User: The target is a VOC family protein from Actinomycetota.

Target sequence: MHDVRLQLTDVLETYYRGCGWTVERHDDGTVRAKDLGGVTWIGLPVVADDLANPGFADTLRVLGDERMPTGELCPFELLPDAKCADGLRALLVELHLAERGHVEVYAVAA

Starting minibinder: QKFFNMNEFYEEVKDLSKEEAIKKFDKKSAKYEKDVKKYLKELKKEGVSEEEYDSSASLLEQNLKAAKKYNKILLKRKN

Predicted starting complex, target first:
């Protein structure tokens, strides 16, 4: 039995390390990457259970508004399981996050 | 195929002017796009599955998008 969330987390970590960055997995479920220039990247794996969670919209708002100490918004990147990708994109539109330039939904399936 | 390495790029441009950094990024991103096209043609020639091809193409395109965002952030920080 494999854990889809763990698989997506592994994909994000491998990808960020491939970009040359230092990567940490955080207790809030994010994968965070920092470059030598001090840019913080927030990667969030998303599974179907997250879309059913009543607190998930607030989580997206908090992460989507997080700023680096230098004042810029942290790039916020979401990697959904294929099953929930359309649902995630719809939610991001509803929250007015899909239109923001620092927010990206990855097309890569686990 | 190697991803666009953001730390390498940072080291190359950290002490450059904004104008010089823009030119460096344009050159490196153009090379990256050429390398990706060549790699994807090689995957097709090898007969890899449609799933493997699409996944590789998608990931390499996302990497270029990330590099563009990264360059924008670095440029904003230059005088």

All structures and binding effects here are computed predictions rather than measurements.

Does Asn63Pro weaken or strengthen the binder's grip on the target?

Expert: It weakens the predicted grip greatly. Asn63, in the binder's third helix, rests against target Tyr15 and hydrogen-bonds to it through the backbone. With proline, no reliable bound arrangement emerges. Proline lacks a backbone NH and tends to distort helices, which may explain the loss. The starting sequence remains the working design.

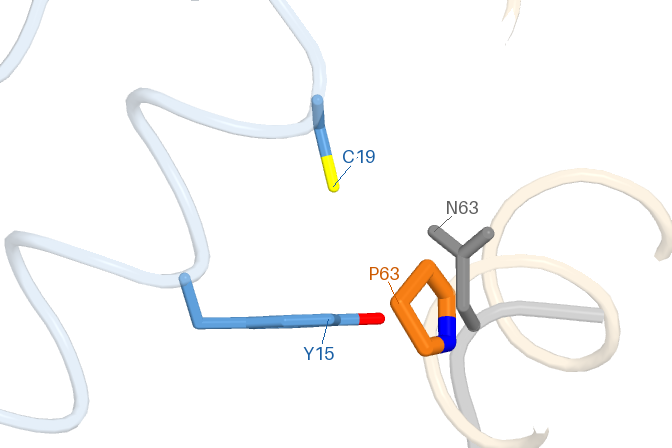
Binder change Asn63Pro, with the old side chain gray, the new one orange, and target Tyr15 and Cys19 blue. Only one of the repeated predictions is pictured each time, with dashes for its possible hydrogen bonds; the text follows the consensus of the predictions, so the two can differ.

User: Should I expect Leu59Tyr to boost binding?

Expert: No, expect a steep decline. Leu59, also in the binder's third helix, only grazes target Tyr15, yet the tyrosine variant cannot be placed on the target with confidence. That light contact says little about why, though the larger ring may lack room.

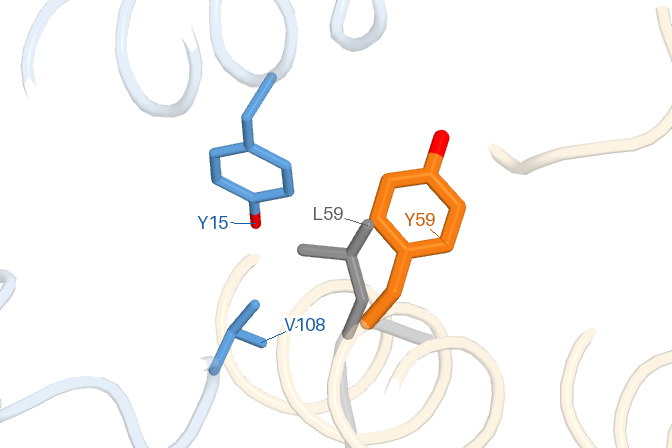
Binder change Leu59Tyr beside target Tyr15 and Val108.

User: Any binding benefit from Lys69Asp?

Expert: None. It's a predicted liability. Lys69, on the binder's third helix, forms a salt bridge with target Glu104. Aspartate puts a negative charge near that same glutamate, probably turning attraction into repulsion.

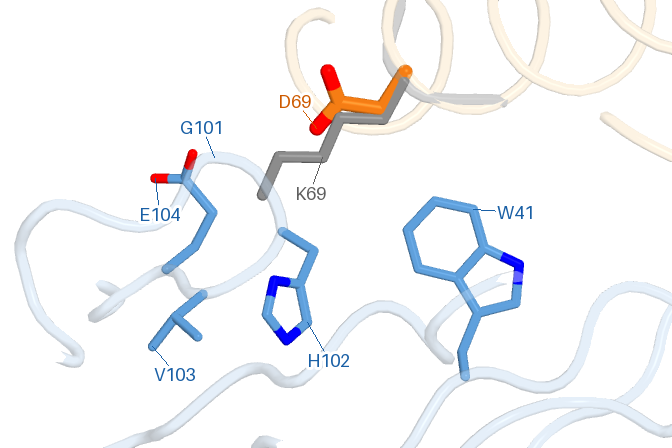
Binder change Lys69Asp with target Trp41, His102 and Glu104.

User: How does Asn7Ser look for binding?

Expert: Promising: predicted binding improves. In the binder's first helix, Asn7 hydrogen-bonds to the backbone of target Gly20 and Leu36 and lies against both, as well as Asp35. Serine keeps the Gly20 contacts, gives up the others, and adds a backbone-to-backbone hydrogen bond with target Cys19. Elsewhere, binder Tyr70 meets target Trp21, while binder Glu11 leaves target Leu36.

A smaller polar side chain may let the helix settle more comfortably against these target loops. Ser7 joins the working design.

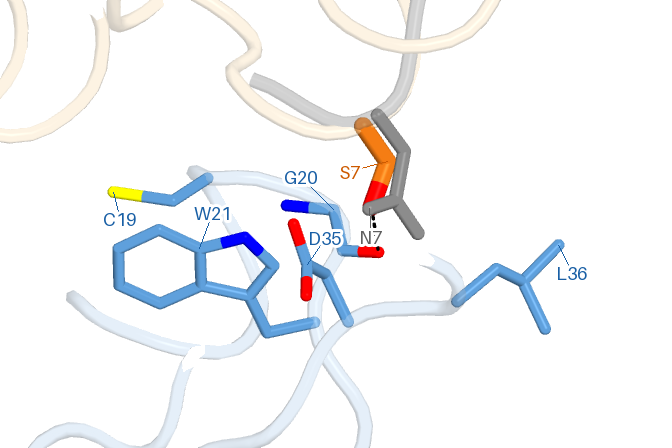
Binder change Asn7Ser among target Cys19, Gly20, Trp21, Asp35 and Leu36.

User: Rank Lys69Tyr against the working design: which binds more strongly?

Expert: The working design, by a wide predicted margin. Tyrosine removes the positive charge that pairs with target Glu104, and the variant has no convincing binding mode. Together with the aspartate result, this suggests that the salt bridge matters.

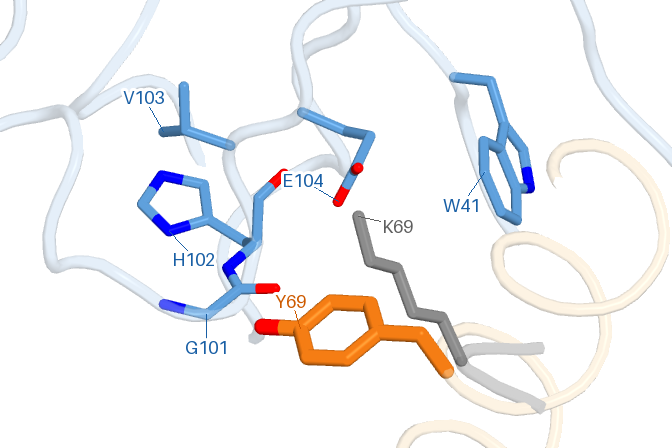
Binder change Lys69Tyr with target Trp41, His102 and Glu104.

User: Would Met6Phe make the binder better?

Expert: Probably not; it looks far worse in the prediction. Met6, in the binder's first helix, nestles against target Cys19 and Trp21, and its backbone hydrogen-bonds to that of Cys19. Phenylalanine yields no dependable complex. It is hydrophobic too, but a rigid ring may not fit where flexible methionine does.

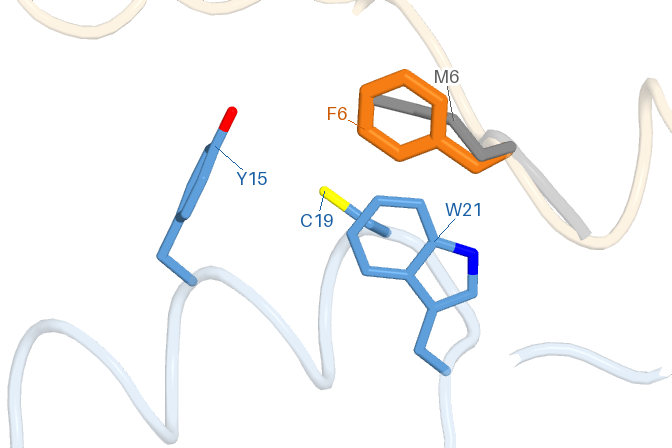
Binder change Met6Phe near target Tyr15, Cys19 and Trp21.

User: Does Met6Trp loosen or tighten the binder's hold?

Expert: It loosens the modelled hold sharply. Methionine's fit against target Cys19 and Trp21 again gives way to an uncertain placement. Two aromatic replacements faring this poorly suggest that shape counts for more here than added hydrophobic surface.

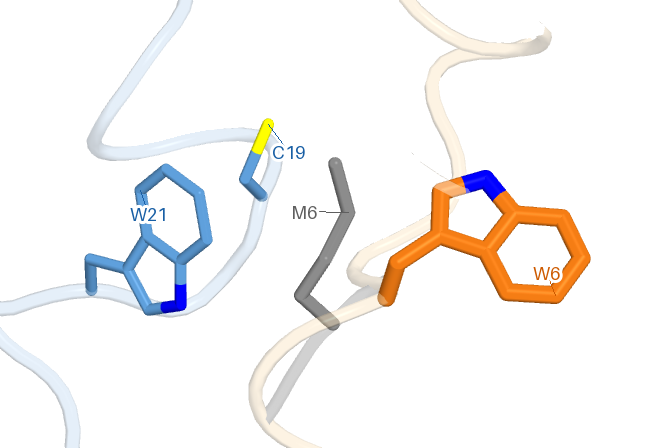
Binder change Met6Trp beside target Cys19 and Trp21.

User: Should I expect a boost from Ala66Asp?

Expert: Yes, a boost is predicted. Ala66, in the binder's third helix, simply sits against target Trp41. Aspartate keeps that contact and adds hydrogen bonds to target Tyr15 and Tyr106, whose hydroxyls are good partners for a carboxylate. Binder Glu11 also regains target Leu36, and binder Lys69 now leans on target Trp41.

The new negative charge lies close to target Glu77, but the gains appear to outweigh that cost. The working design now carries Ser7 and Asp66.

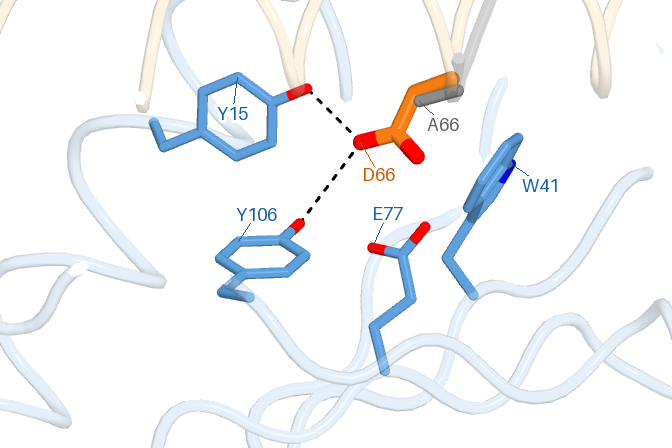
Binder change Ala66Asp among target Tyr15, Trp41, Glu77 and Tyr106.

User: Any binding benefit from Asp66His?

Expert: None. It's a large predicted liability. Histidine keeps the hydrogen bonds to target Tyr15 and Tyr106, replaces the charge conflict with Glu77 by another hydrogen bond, and presses against all three and Trp41. Binder Leu59 also reaches target Val108. These contacts look favorable and do not explain the decline, so a busier interface need not be a better one.

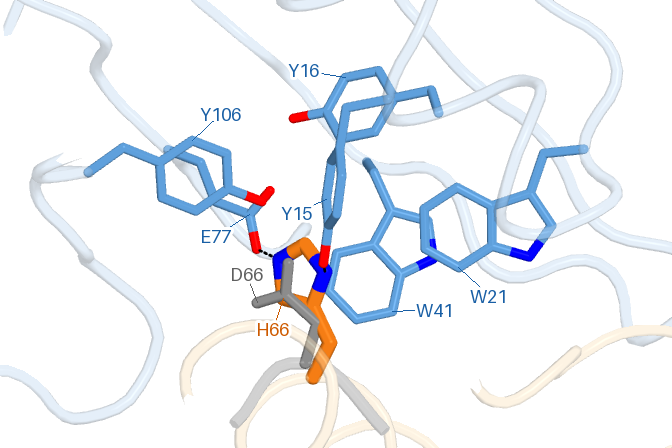
Binder change Asp66His among target Tyr15, Trp41, Glu77 and Tyr106.

User: How does Tyr10Leu look for binding?

Expert: Poor; predicted binding deteriorates badly. Tyr10, on the binder's first helix, covers Leu36 and Gly37 in a target loop. With leucine, the binder finds no well-defined position. A flat ring may suit the exposed backbone around a glycine better than a shorter, branched side chain does.

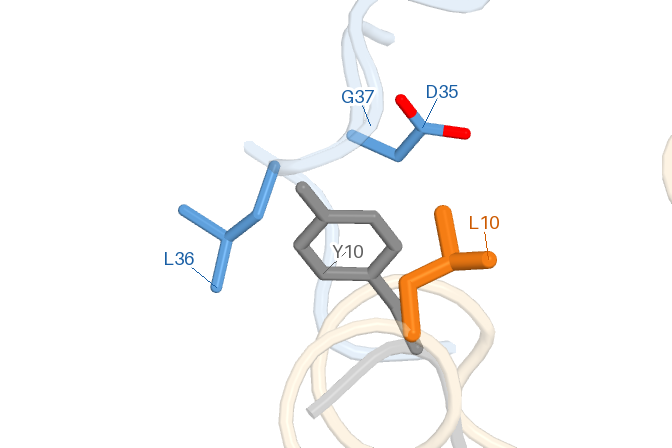
Binder change Tyr10Leu by target Asp35, Leu36 and Gly37.

User: Which binds more strongly, the Tyr10Asn variant or the working design?

Expert: The working design is predicted to be much stronger. Asparagine leaves the bound arrangement in doubt. It can hydrogen-bond, as tyrosine can, but probably offers too little surface to cover target Leu36 and Gly37.

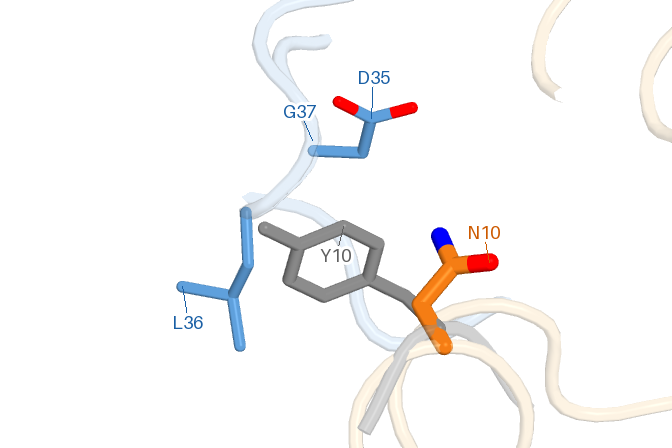
Binder change Tyr10Asn by target Asp35, Leu36 and Gly37.

User: Would Tyr70Lys improve the binder?

Expert: Probably not; computed binding is far worse. From the binder's third helix, Tyr70 hydrogen-bonds to target Asp35 and fits against Asp35, Val39 and Trp41. Lysine could in principle pair with the aspartate, yet no credible complex results. The site seems to favor a broad ring with a polar tip.

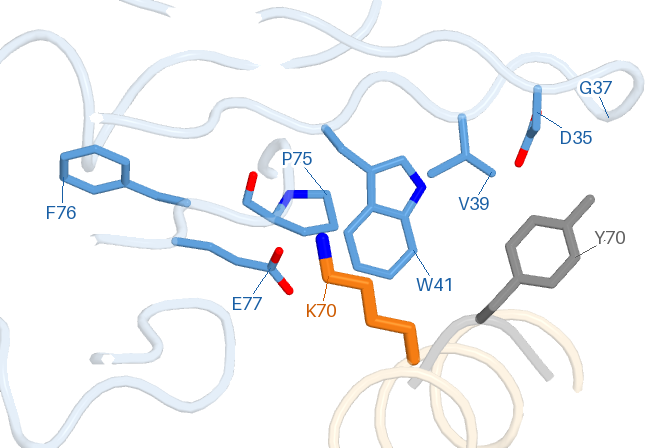
Binder change Tyr70Lys with target Asp35, Val39, Trp41 and Glu77.

User: Could you tell me whether Asp66Thr weakens or strengthens the grip?

Expert: Neither, the predicted grip is essentially unchanged. Threonine retains the hydrogen bond to target Tyr15 and the contact with Trp41. It loses the bond to target Tyr106, but touches Trp21 and removes the like charge near Glu77.

Binder Gln62 and Asn63 gain backbone hydrogen bonds to target Tyr15, and Gln62 settles against it as binder Leu59 comes away. Binder Ser7 and Arg77 lose their hydrogen bonds to target Cys19 and Thr70, respectively. The exchanges may roughly cancel, and the working design keeps Asp66.

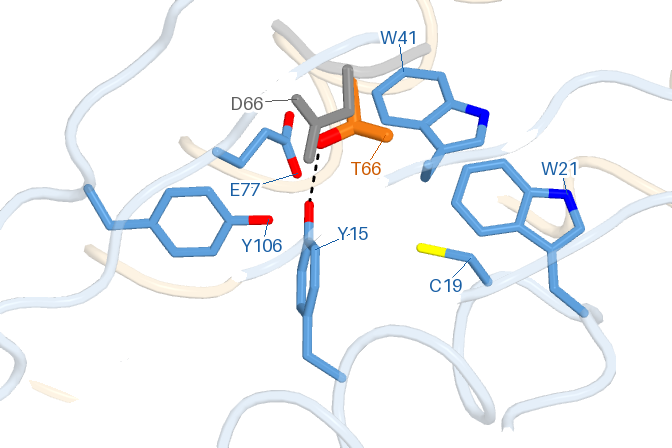
Binder change Asp66Thr among target Tyr15, Trp21, Trp41, Glu77 and Tyr106.

User: Should I expect Leu59Ile to boost binding?

Expert: No, expect a large decline. In the working design, binder Leu59 lies against target Tyr15 and Tyr106, whereas the isoleucine variant has no trustworthy placement. The two side chains are the same size, but isoleucine branches nearer the backbone, which may spoil the fit or strain the helix. Given the tyrosine result too, this position seems sensitive to shape.

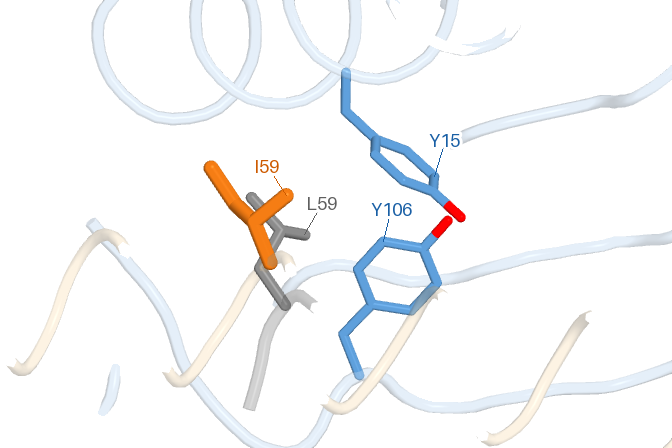
Binder change Leu59Ile beside target Tyr15 and Tyr106.

User: Any binding benefit from Ser55Ala?

Expert: No predicted benefit, and no harm. Ser55, in the binder's third helix, just brushes target Val108 and Ala109, and alanine brushes only Val108. Neither small side chain seems to contribute much at this edge of the interface. Ser55 stays.

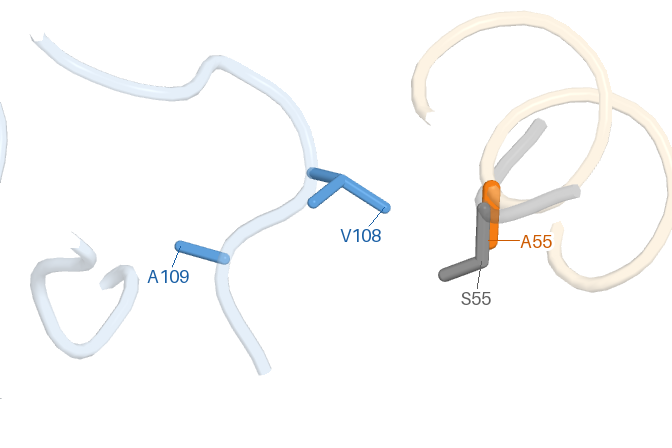
Binder change Ser55Ala near target Val108 and Ala109.

User: How does Tyr10His look for binding?

Expert: Poor; modelled binding falls steeply, with no clear docking arrangement. Histidine is aromatic, but smaller and more polar than tyrosine. Alongside leucine and asparagine, it suggests that target Leu36 and Gly37 favor the broader face of tyrosine.

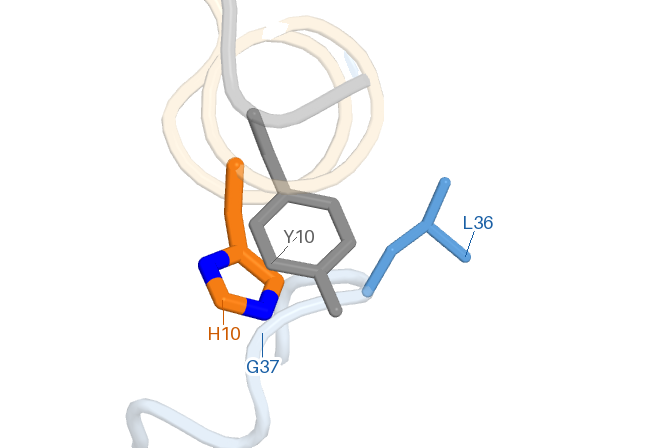
Binder change Tyr10His by target Leu36 and Gly37.

User: Rank Asp66Glu against the working design: which binds more strongly?

Expert: The working design is predicted to bind far more strongly. Glutamate has the same charge and just one more methylene, yet the complex becomes uncertain. The longer side chain may overshoot the hydrogen bonds that aspartate makes to target Tyr15 and Tyr106, or push its charge toward target Glu77.

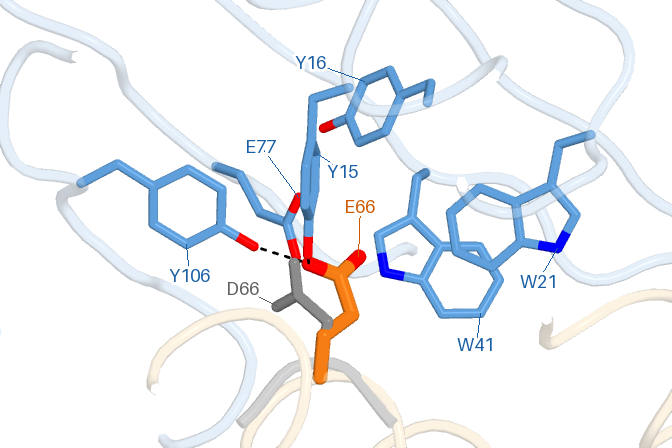
Binder change Asp66Glu among target Tyr15, Trp41, Glu77 and Tyr106.

User: Would Ser58Met make the binder better?

Expert: Probably, yes; predicted binding improves. Ser58, in the binder's third helix, scarcely reaches target Val108, while methionine lies against Tyr106 and Ala107 in a target loop. Binder Leu59 gains contact with target Val11, binder Gln62 hydrogen-bonds to target Glu104, and binder Asn63 makes a backbone hydrogen bond with target Tyr15.

The long, flexible, nonpolar side chain plausibly covers surface that serine leaves open. Met58 enters the working design.

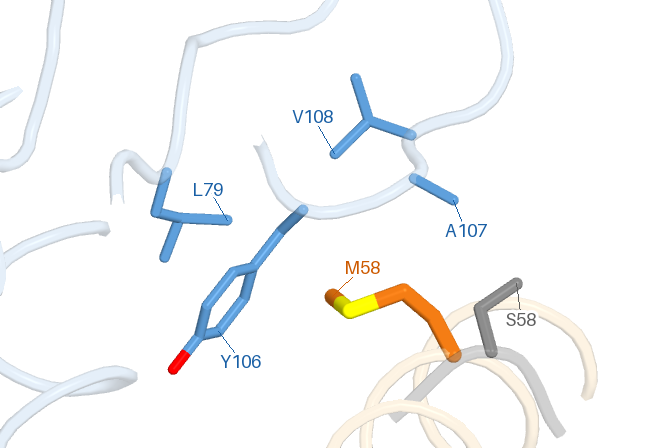
Binder change Ser58Met with target Leu79, Tyr106, Ala107 and Val108.

User: Which design comes out best overall?

Expert: The one combining Asn7Ser, Ala66Asp and Ser58Met. It is predicted to bind far better than the starting design, and its interface is modelled with confidence.

Final sequence: QKFFNMSEFYEEVKDLSKEEAIKKFDKKSAKYEKDVKKYLKELKKEGVSEEEYDSSAMLLEQNLKDAKKYNKILLKRKN

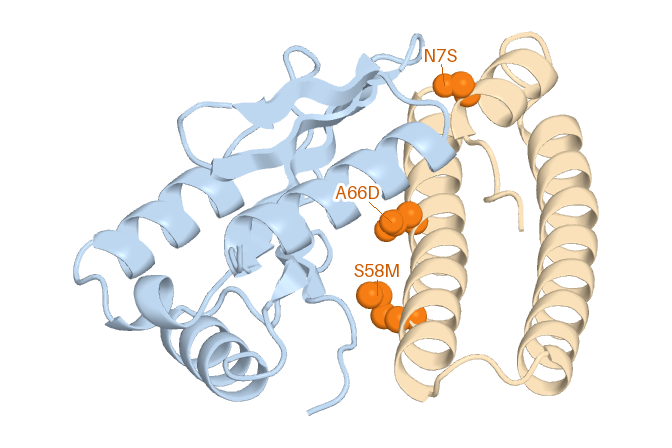
The whole final complex, with the target pale blue, the binder pale orange, and the side chains that differ from the start as orange spheres.

User: What does this target want from a binder?

Expert: The predictions favor close-fitting side chains on the binder's first and third helices. On the first, that means flexible Met6 against target Cys19 and Trp21, small polar Ser7 at target Gly20, and the ring of Tyr10 across target Leu36 and Gly37.

On the third, they favor nonpolar Met58 over target Tyr106 and Ala107, Leu59 against target Val11, Tyr15 and Tyr106, and Tyr70 against target Asp35, Val39 and Trp41. Binder position 66 does best with a short side chain that hydrogen-bonds to target Tyr15, either aspartate or threonine. Position 69 favors a positive charge, with lysine bridging to target Glu77 and Glu104 in the final design. Binder Lys65 and Arg77 add salt bridges to target Glu104 and Glu72, though no variant tests them.

On the binder, the predictions argue against aromatic bulk at 6, smaller substitutes for tyrosine at 10, tyrosine or isoleucine at 59, proline at 63, histidine or glutamate at 66, loss of the positive charge at 69, and lysine at 70. Even changes that look conservative can be very costly to predicted binding, so each side chain's length and branching deserve as much attention as its chemical class.